Q: What chemical problem does this patch on aspartate kinase from Synergistales pose for a nanobody? These are the two chains, each numbered straight along the sequence as shown, not by an antibody scheme.
Target: MSKAADKPETFDGRAVDSVTCDRDVAKVAILGVPDVPGIAARLFSRLAERDIKVGMIIQSIMRGGVNDIAFLVRRDILGKAIEACREVAKEIGSQGVTFDAEIGRVTVTGPGVSERPEVPYRVFSTLAQEGINIDMISSTHESITCVVESSDVERAAQALRRCFLS
Starting nanobody: QVQLQESGGGLVQAGGSLRLSCAKSGRTGSIFTAGWFRQAPGKEREFVAAILLYDGSTNYADSVKGRFTILRDKGMNTAYLQMNSLEPEDTAVYYCAAKSTDRDDSSEFDFWGQGTQVTVSS

Predicted complex (target, then binder):
């Protein structure tokens, strides 16, 4: 039992192929969205009408029949995305709009993400050991993406490379 | 958290000009609105000017339109209030303020500076 906490497990073969980072993102969130059917479709149809490409869509469950919806955009369309979200927020009766332009993301990619249960643990423990707070998390069968403060992106990437690729 | 610090206040003759500065520090990349308020002795605090940081659009109190200009720097770390054609009625403590959310049902700003005195003598 204590061996897992004191020694990292060795992998039979390479679990992670790459660690990449990207600072060309910003977060937009719509706060207090009514929890009714079709509300996300209305929001994202209005964004699509304006050719606003989004990523990492996350909905936070809130008390009182409302939810927060957050997503990433490329930095060069942040103003356009904010404007669209302000219009939609009024249409759907949401409580407000926020954004954060001081973020970036780090992505760990490889077959071990889905095949090795210890890989997500090592991603998060590595970032925790560096004192790096995680704003948003997304995963696929082959990747884990963490949104962190833009000032932490390179340090996060370097620590994860040391963990998986050295 | 965001910290705000005003500077540039002082004594000026009627008809003169002053430029107030508001230095912002901390997590400033999520500030939606920067603004200026003022409070004269014995009066309620009143709105002066605001700027939406994402597009630079401005809004002014009627009493200062044409005389005051709110400005932002490129890095969004400093906001300015250029005050021209000052009148004795402009005498007040001026506060820098910021809010991080564009909420329709809230007019309150989230972060406030300590204030800087502006005194306009006749």
């Amino acid at each position: 039992m204590s061996k897992a906490a004191d020694k990292p497990e060795t992998f039979d073969g390479r679990a992670v192929d790459s660690v990449t980072c990207d600072r060309d993102v910003a977060k937009v969130a719509i706060l207090g969205v009514p929890d009714v059917p079709g509300i996300a479709a209305r929001l994202f149809s209005r964004l699509a009408e304006r050719d606003i490409k989004v990523g990492m869509i996350i909905q936070s469950i809130m008390r009182g029949g409302v939810n927060d919806i957050a997503f990433l955009v490329r930095r060069d369309i942040l103003g356009k995305a904010i404007e669209a979200c302000r219009e939609v927020a009024k249409e759907i009766g949401s409580q407000g709009v926020t954004f954060d332009a001081e973020i970036g993301r780090v992505t760990v990619t490889g077959p071990g993400v889905s095949e090795r249960p210890e890989v997500p643990y090592r991603v998060f423990s590595t970032l925790a050991q560096e004192g790096i707070n995680i704003d948003m998390i997304s995963s696929t069968h082959e990747s884990i993406t963490c949104v962190v403060e833009s000032s932490d992106v390179e340090r996060a990437a370097q620590a994860l490379r040391r963990c998986f690729l050295s | 958290q965001v910290q705000l610090q005003e500077s540039g206040g002082g004594l000026v003759q009627a008809g003169g000009s002053l430029r107030l500065s508001c230095a912002k520090s901390g997590r400033t990349g999520s500030i939606f609105t920067a603004g200026w308020f003022r409070q004269a002795p014995g009066k309620e605090r009143e709105f002066v000017a605001a700027i939406l940081l994402y597009d630079g659009s401005t809004n002014y109190a009627d009493s200062v339109k044409g005389r005051f200009t709110i400005l932002r720097d490129k890095g969004m770390n400093t906001a300015y209030l250029q005050m021209n054609s000052l009148e004795p009625e402009d005498t007040a403590v001026y506060y820098c303020a910021a809010k991080s959310t564009d909420r329709d049902d809230s007019s309150e700003f989230d972060f406030w500076g300590q204030g800087t005195q502006v005194t306009v003598s006749s």

A: The patch mixes characters that want different partners. A helix offers Ile82 beside the charged Glu83, Arg86 and Lys90. The neighbouring strands offer greasy Leu31, Val97 and Phe99, then acidic Asp100 and Glu102, with Glu149 close by. A binder has to cover the greasy part, answer charges of both signs, and satisfy the exposed backbone. No one has measured binding here: the structures and the effects of every change are computed by a prediction model.

Q: How does the starting nanobody, our first template, meet that?

A: In the model, its CDR1 loop places Phe32 against Ile82, Arg86, Val97 and Phe99 of the target, while binder Arg27 forms salt bridges with Asp100 and Glu102. Tyr54 in CDR2 lies along the helix and hydrogen-bonds to Arg86. Asp102 in CDR3 pairs with Arg86 by charge and with Val97 backbone to backbone.

Q: Take a mutant with two CDR1 changes, Arg27 to Asn and Ser30 to Tyr. Does the binder attach to the target better than before?

A: No, it is predicted to attach far less well, so the template stays as it is. Arg27 starts with its two salt bridges, a side-chain hydrogen bond to the backbone of Glu102, and contact with Glu149; Ser30 rests on Asp100. In the mutant the model settles on no reliable placement for either new residue. Losing arginine's positive charge beside three acids may contribute, but the changes come together and the blame can't be divided.

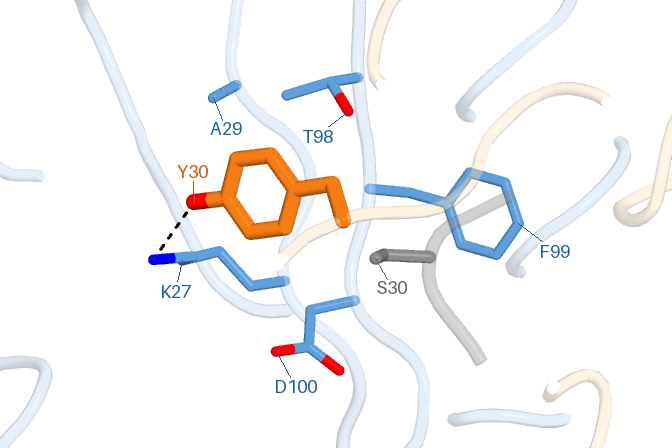
Ser30 to Tyr, with the old side chain in gray, the new one in orange, and target residues including Thr98, Phe99 and Asp100 in blue. The close-ups each come from a single predicted structure, whose polar contacts are dashed; some don't hold up in repeat predictions, and the text doesn't count them.

Q: How does Asp104 to Glu, in CDR3, look for binding?

A: Unremarkable: predicted binding is about unchanged, and the template stands. Asp104 only grazes Lys90 and Gln95 on the target, and Glu104 does the same. Both side chains are acidic, so the character offered to Lys90 is preserved, and the extra length appears to gain nothing.

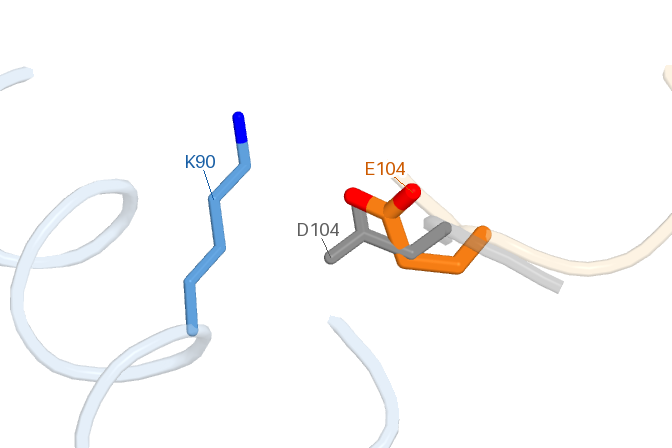
Asp104 to Glu, shown with Lys90 of the target.

Q: Does Phe32 to Trp, in CDR1, reduce the binder's affinity for the target?

A: Yes, the prediction is a large reduction, and the template keeps its phenylalanine. Phe32 sits among Ile82, Arg86, Val97 and Phe99, a largely greasy setting. With Trp32 the model finds no dependable arrangement. Tryptophan is also greasy and aromatic, so its greater size is the likelier problem.

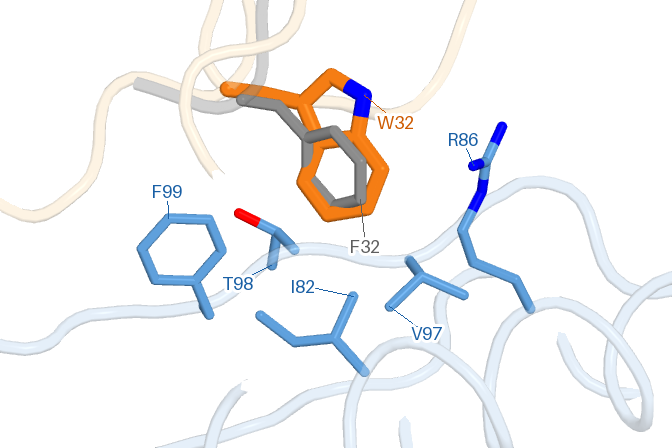
Phe32 to Trp, with target residues Ile82, Arg86, Val97, Thr98 and Phe99.

Q: Before Tyr54 to Leu goes on the order sheet: does this CDR2 change hurt binding?

A: Yes, binding is predicted to suffer, plainly though not drastically, and the change is dropped. Tyr54 touches Gly79, Ile82, Glu83 and Arg86 and hydrogen-bonds to Arg86. Leu54 keeps only Ile82. Leucine is greasy enough for that isoleucine, but its side chain cannot hydrogen-bond, which probably explains part of the loss.

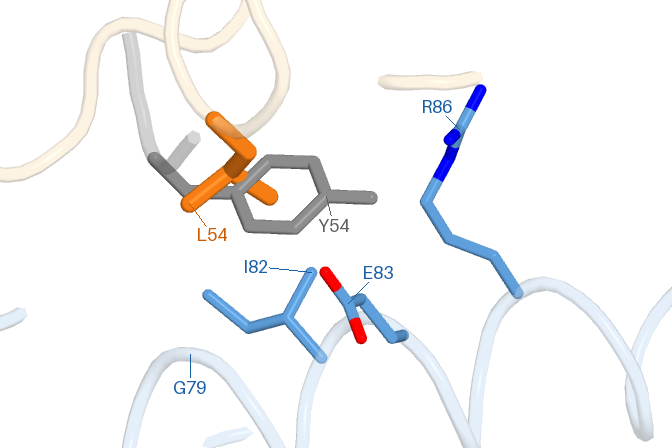
Tyr54 to Leu, with target residues Gly79, Ile82, Glu83 and Arg86.

Q: Back to position 32, this time Phe32 to Tyr. Is the binder expected to attach better than the template does?

A: No, far less well by prediction, so Phe32 remains. The phenylalanine has the same four neighbours as before, Ile82, Arg86, Val97 and Phe99, and again the replacement gets no trustworthy placement. Tyrosine is phenylalanine plus a hydroxyl, so the likely cost is a polar group put into a mostly greasy pocket.

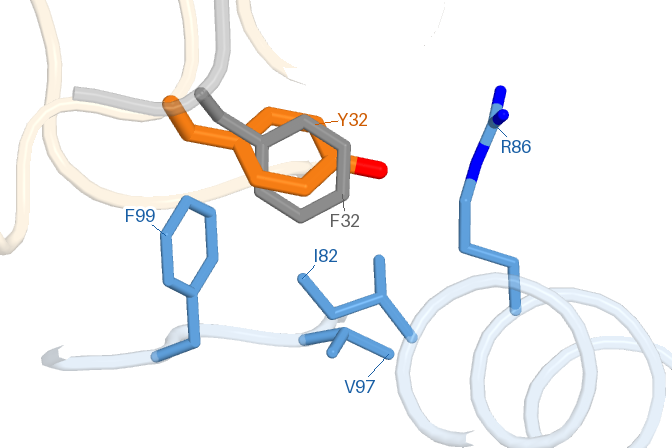
Phe32 to Tyr, with target residues Ile82, Arg86, Val97 and Phe99.

Q: How do two CDR3 changes together, Lys99 to Arg and Thr101 to Val, look for binding?

A: Promising: binding is predicted to improve, and this mutant becomes the template. Position 99 has no steady contact with the target before or after, and its positive charge is kept. Thr101 merely brushes Leu31, Gly96, Val97 and Thr98, whereas Val101 sits firmly against Leu31, Gly96 and Thr98. Tyr54 loses its contact with Glu83. A greasier side chain plausibly suits Leu31, though the pair was not separated, so Val101's share is unproven.

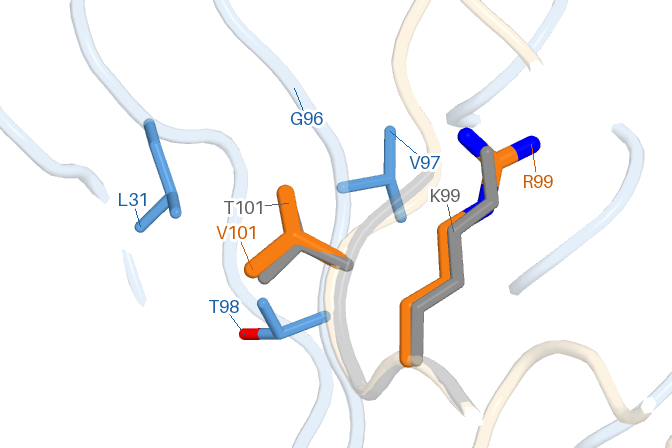
Lys99 to Arg and Thr101 to Val, with target residues Leu31, Gly96, Val97 and Thr98.

Q: On that new template, does Ser100 to Leu in CDR3 reduce affinity?

A: No, it is predicted to raise it, and Leu100 joins the template. Ser100 only skims Val97 and Thr98; Leu100 makes a hydrogen bond from its own backbone to Thr98. CDR1 also resettles. Ser30 gives up Asp100 for Phe99, which it meets by contact and by a backbone-to-backbone hydrogen bond, and its side chain bonds to the backbone of Ala101. Gly29 loses its hydrogen bonds to Ala101 and Glu102. No contact is listed for the leucine side chain itself, so why leucine helps is not clear.

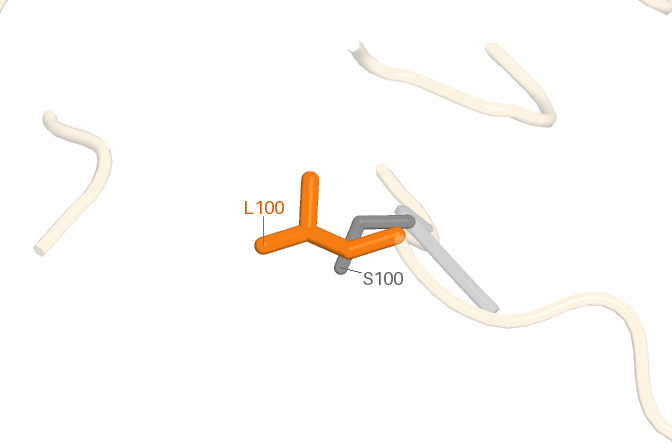
Ser100 to Leu, where no target residue lies close enough to be drawn.

Q: Before I order Leu53 to Met with Asp55 to Asn, both in CDR2: does the pair hurt binding?

A: No, it is essentially neutral by prediction, and the template is kept. Neither original residue has a steady contact with the target. Met53 has none either, and Asn55 just reaches Glu83. Elsewhere, Met76 in the binder's framework comes to rest on Phe99. Removing an acid near Glu83 might be expected to ease repulsion, but no benefit shows.

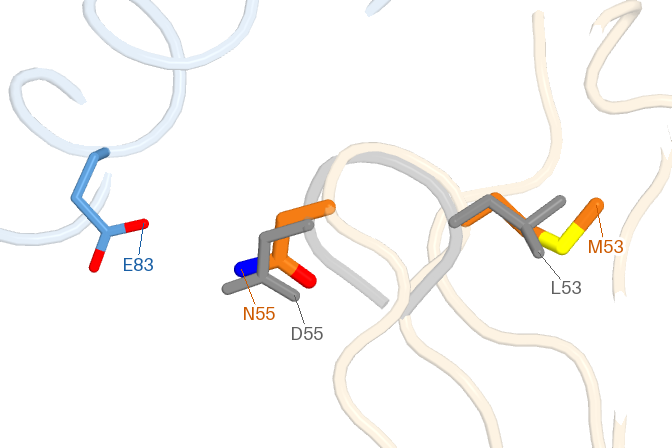
Leu53 to Met and Asp55 to Asn, with Glu83 of the target.

Q: Does Thr28 to Gly, in CDR1, make the binder attach better?

A: No, about as before, according to the model, so Thr28 stays. Neither residue has a steady contact with the target. Around the change, Arg27 picks up Asn133 and Met76 picks up Phe99, yet the prediction does not move. Position 28 seems to tolerate the loss of its side chain.

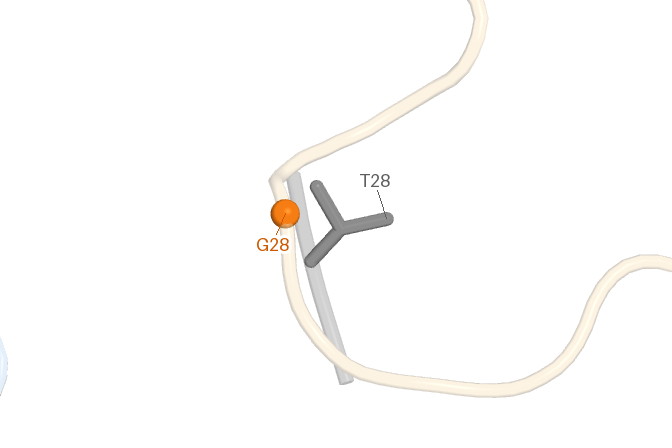
Thr28 to Gly, where no target residue lies close enough to be drawn.

Q: How does Tyr54 to Val look?

A: Poor; binding is predicted to deteriorate badly, and the template keeps its tyrosine. There Tyr54 touches Ile82, Arg86 and Phe99 and hydrogen-bonds to Arg86. Val54 retains Ile82 alone. As with leucine at this position, a small greasy side chain loses the hydrogen bond and most of the surface.

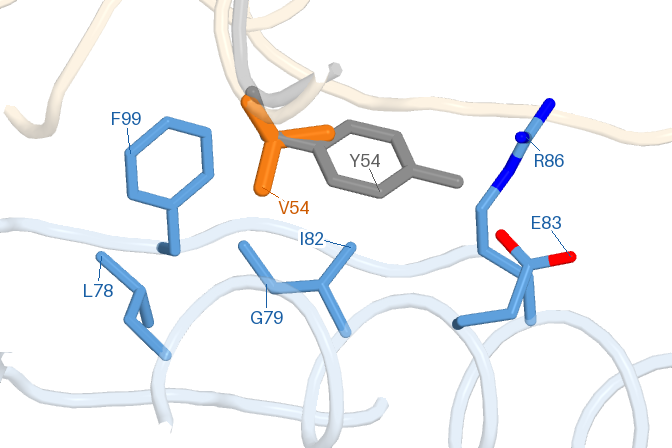
Tyr54 to Val, with target residues Leu78, Gly79, Ile82, Glu83, Arg86 and Phe99.

Q: And Tyr54 to Trp combined with Leu100 to Arg: does that reduce affinity?

A: Yes, by a wide margin in the prediction, and neither change is carried forward. Trp54 covers more of the target, reaching Gly79, Ile82, Glu83, Arg86 and Phe99, but without the hydrogen bond to Arg86. Arg100 loses the backbone bond to Thr98 and only skims Val97 and Thr98. CDR1 shifts too: Ser30 loses its bonds to Phe99 and Ala101, while Arg27 and Thr28 engage Glu102 and Gly29 engages Ala101. The two changes can't be told apart, but wider contact alone evidently does not rescue the mutant.

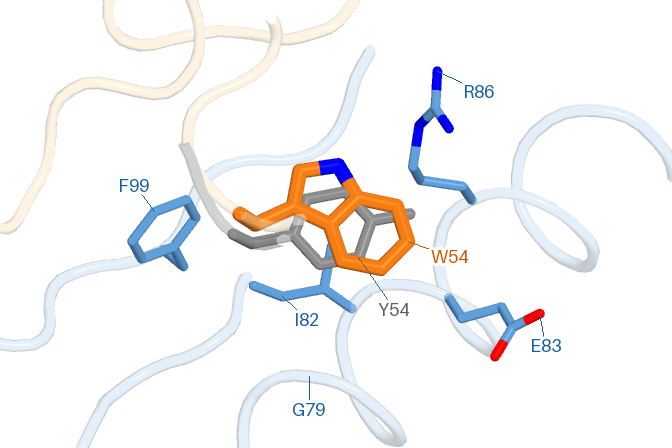
Tyr54 to Trp, with target residues Gly79, Ile82, Glu83, Arg86 and Phe99.

Q: Before Leu53 to Met with Thr58 to Ala, another CDR2 pair, goes on the order sheet: does it harm binding?

A: No, predicted binding is about the same, and the template is unchanged. Neither position has a steady contact with the target, before or after. Met76 gains Phe99 and Asp104 forms a salt bridge with Lys90, but these additions bring no predicted advantage.

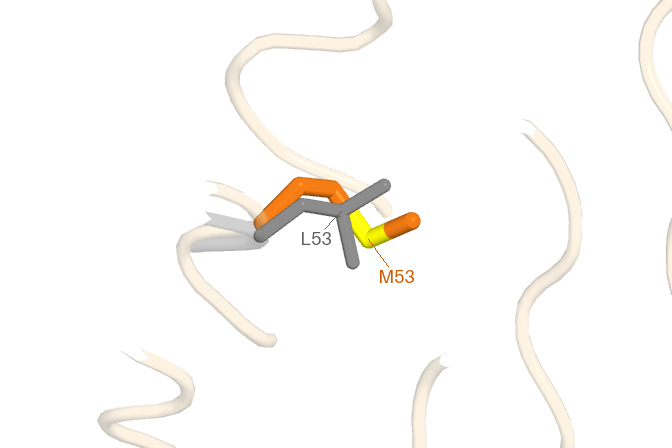
Leu53 to Met, where no target residue lies close enough to be drawn.

Q: Does the binder attach better with Arg27 to Tyr and Tyr54 to Leu together?

A: No, the model expects much weaker attachment, so both originals stay. In this template Arg27 rests on Glu149; Tyr27 rests on Glu149 and Asp135. Leu54 finds Leu78, Gly79 and Ile82 but gives up Arg86, hydrogen bond included, and Phe99. Leucine at 54 also did worse alone, in the earlier template; what tyrosine at 27 adds to the damage is unknown.

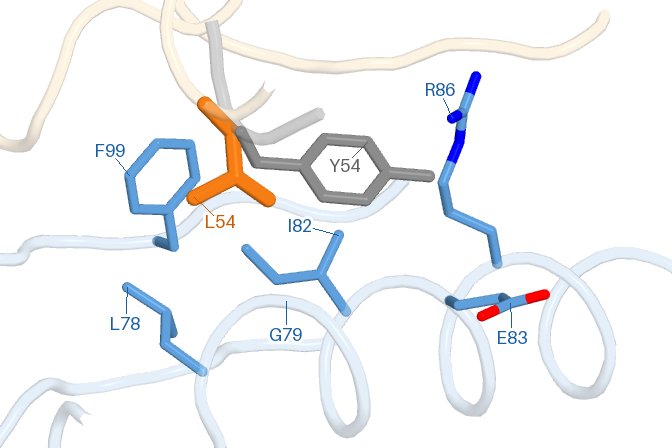
Tyr54 to Leu, with target residues Leu78, Gly79, Ile82, Glu83, Arg86 and Phe99.

Q: How does a mutant with Ser30 to Trp in CDR1 and Val101 to Tyr in CDR3 look?

A: Poor; predicted binding drops sharply, and the template holds. Ser30 has its two hydrogen bonds, to Phe99 and to the backbone of Ala101. Trp30 loses both and lies against Phe99, Asp100 and Glu102 instead. Val101 sits on Leu31 and Gly96; Tyr101 keeps Leu31, swaps Gly96 for Thr98, and gains nothing that offsets the loss. Two much bulkier side chains may simply fit poorly, though which does more harm is open.

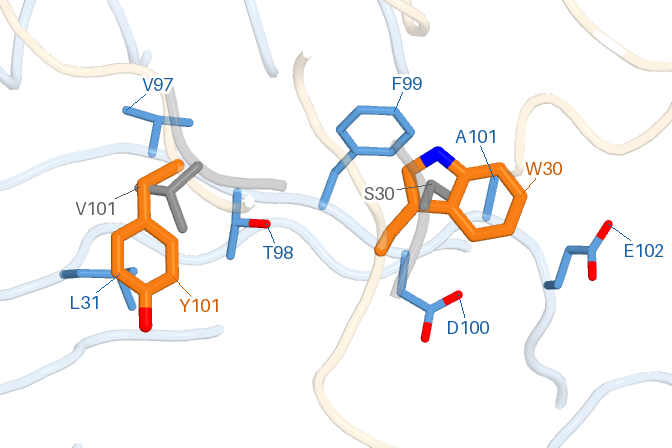
Ser30 to Trp and Val101 to Tyr, with target residues including Leu31, Thr98, Phe99, Asp100 and Glu102.

Q: Does Asp104 to Gly reduce affinity?

A: No, the prediction leaves it about as it is, and the template keeps Asp104. The aspartate lies against Lys90, and Gly104 scarcely reaches it. Opposite charges should attract, but this contact seems to carry little weight.

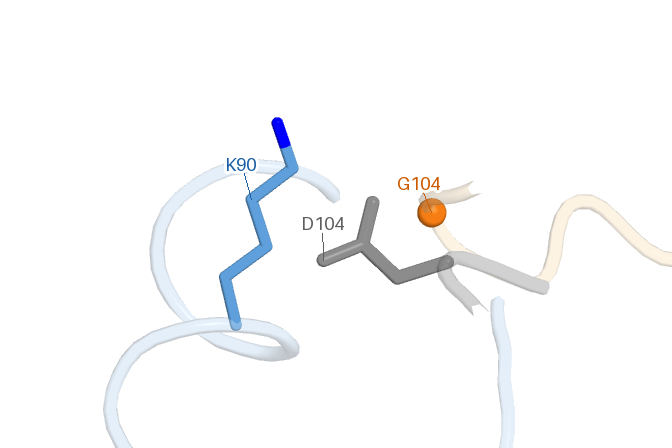
Asp104 to Gly, with Lys90 of the target.

Q: Which design stands as the best, then?

A: The template with Lys99 to Arg, Ser100 to Leu and Thr101 to Val, all in CDR3. It is predicted to bind far better than the starting nanobody, and the model is confident of its interface. There, framework Lys24 forms a salt bridge with Glu102, while Arg27 keeps only Glu149.
Best design: QVQLQESGGGLVQAGGSLRLSCAKSGRTGSIFTAGWFRQAPGKEREFVAAILLYDGSTNYADSVKGRFTILRDKGMNTAYLQMNSLEPEDTAVYYCAARLVDRDDSSEFDFWGQGTQVTVSS

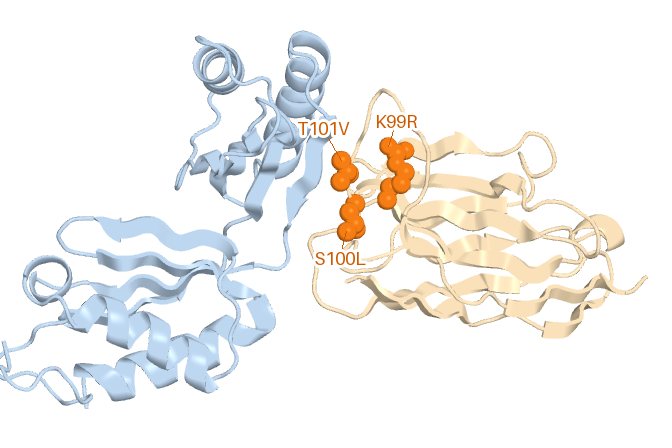
The whole complex, with the target in pale blue, the binder in pale orange, and the side chains that differ from the start as orange spheres.

Q: What does this target want from a binder?

A: The predictions favor phenylalanine at 32, filling the space between Ile82, Val97 and Phe99; both a larger ring and an added hydroxyl cost heavily. They favor tyrosine at 54, which combines an aromatic face with a hydrogen bond to Arg86. Leucine and valine fall short there, and tryptophan fails in company with another change.

In CDR3, they favor leucine over serine at 100 and, less certainly, a compact greasy residue such as valine at 101, facing Leu31. Asp102 answers Arg86 by charge and looks important, but no mutant tests it. In CDR1, a small serine at 30 and a positive arginine at 27 look worth keeping near the acidic residues, although both were only ever changed alongside something else.

Positions 28 and 104 tolerate the changes tried, as do 53, 55 and 58 in the pairs tested, so little is expected from them. What to avoid is bulk or polarity in the Phe32 pocket, loss of the Arg86 hydrogen bond at 54, and the assumption that more contacts mean better binding.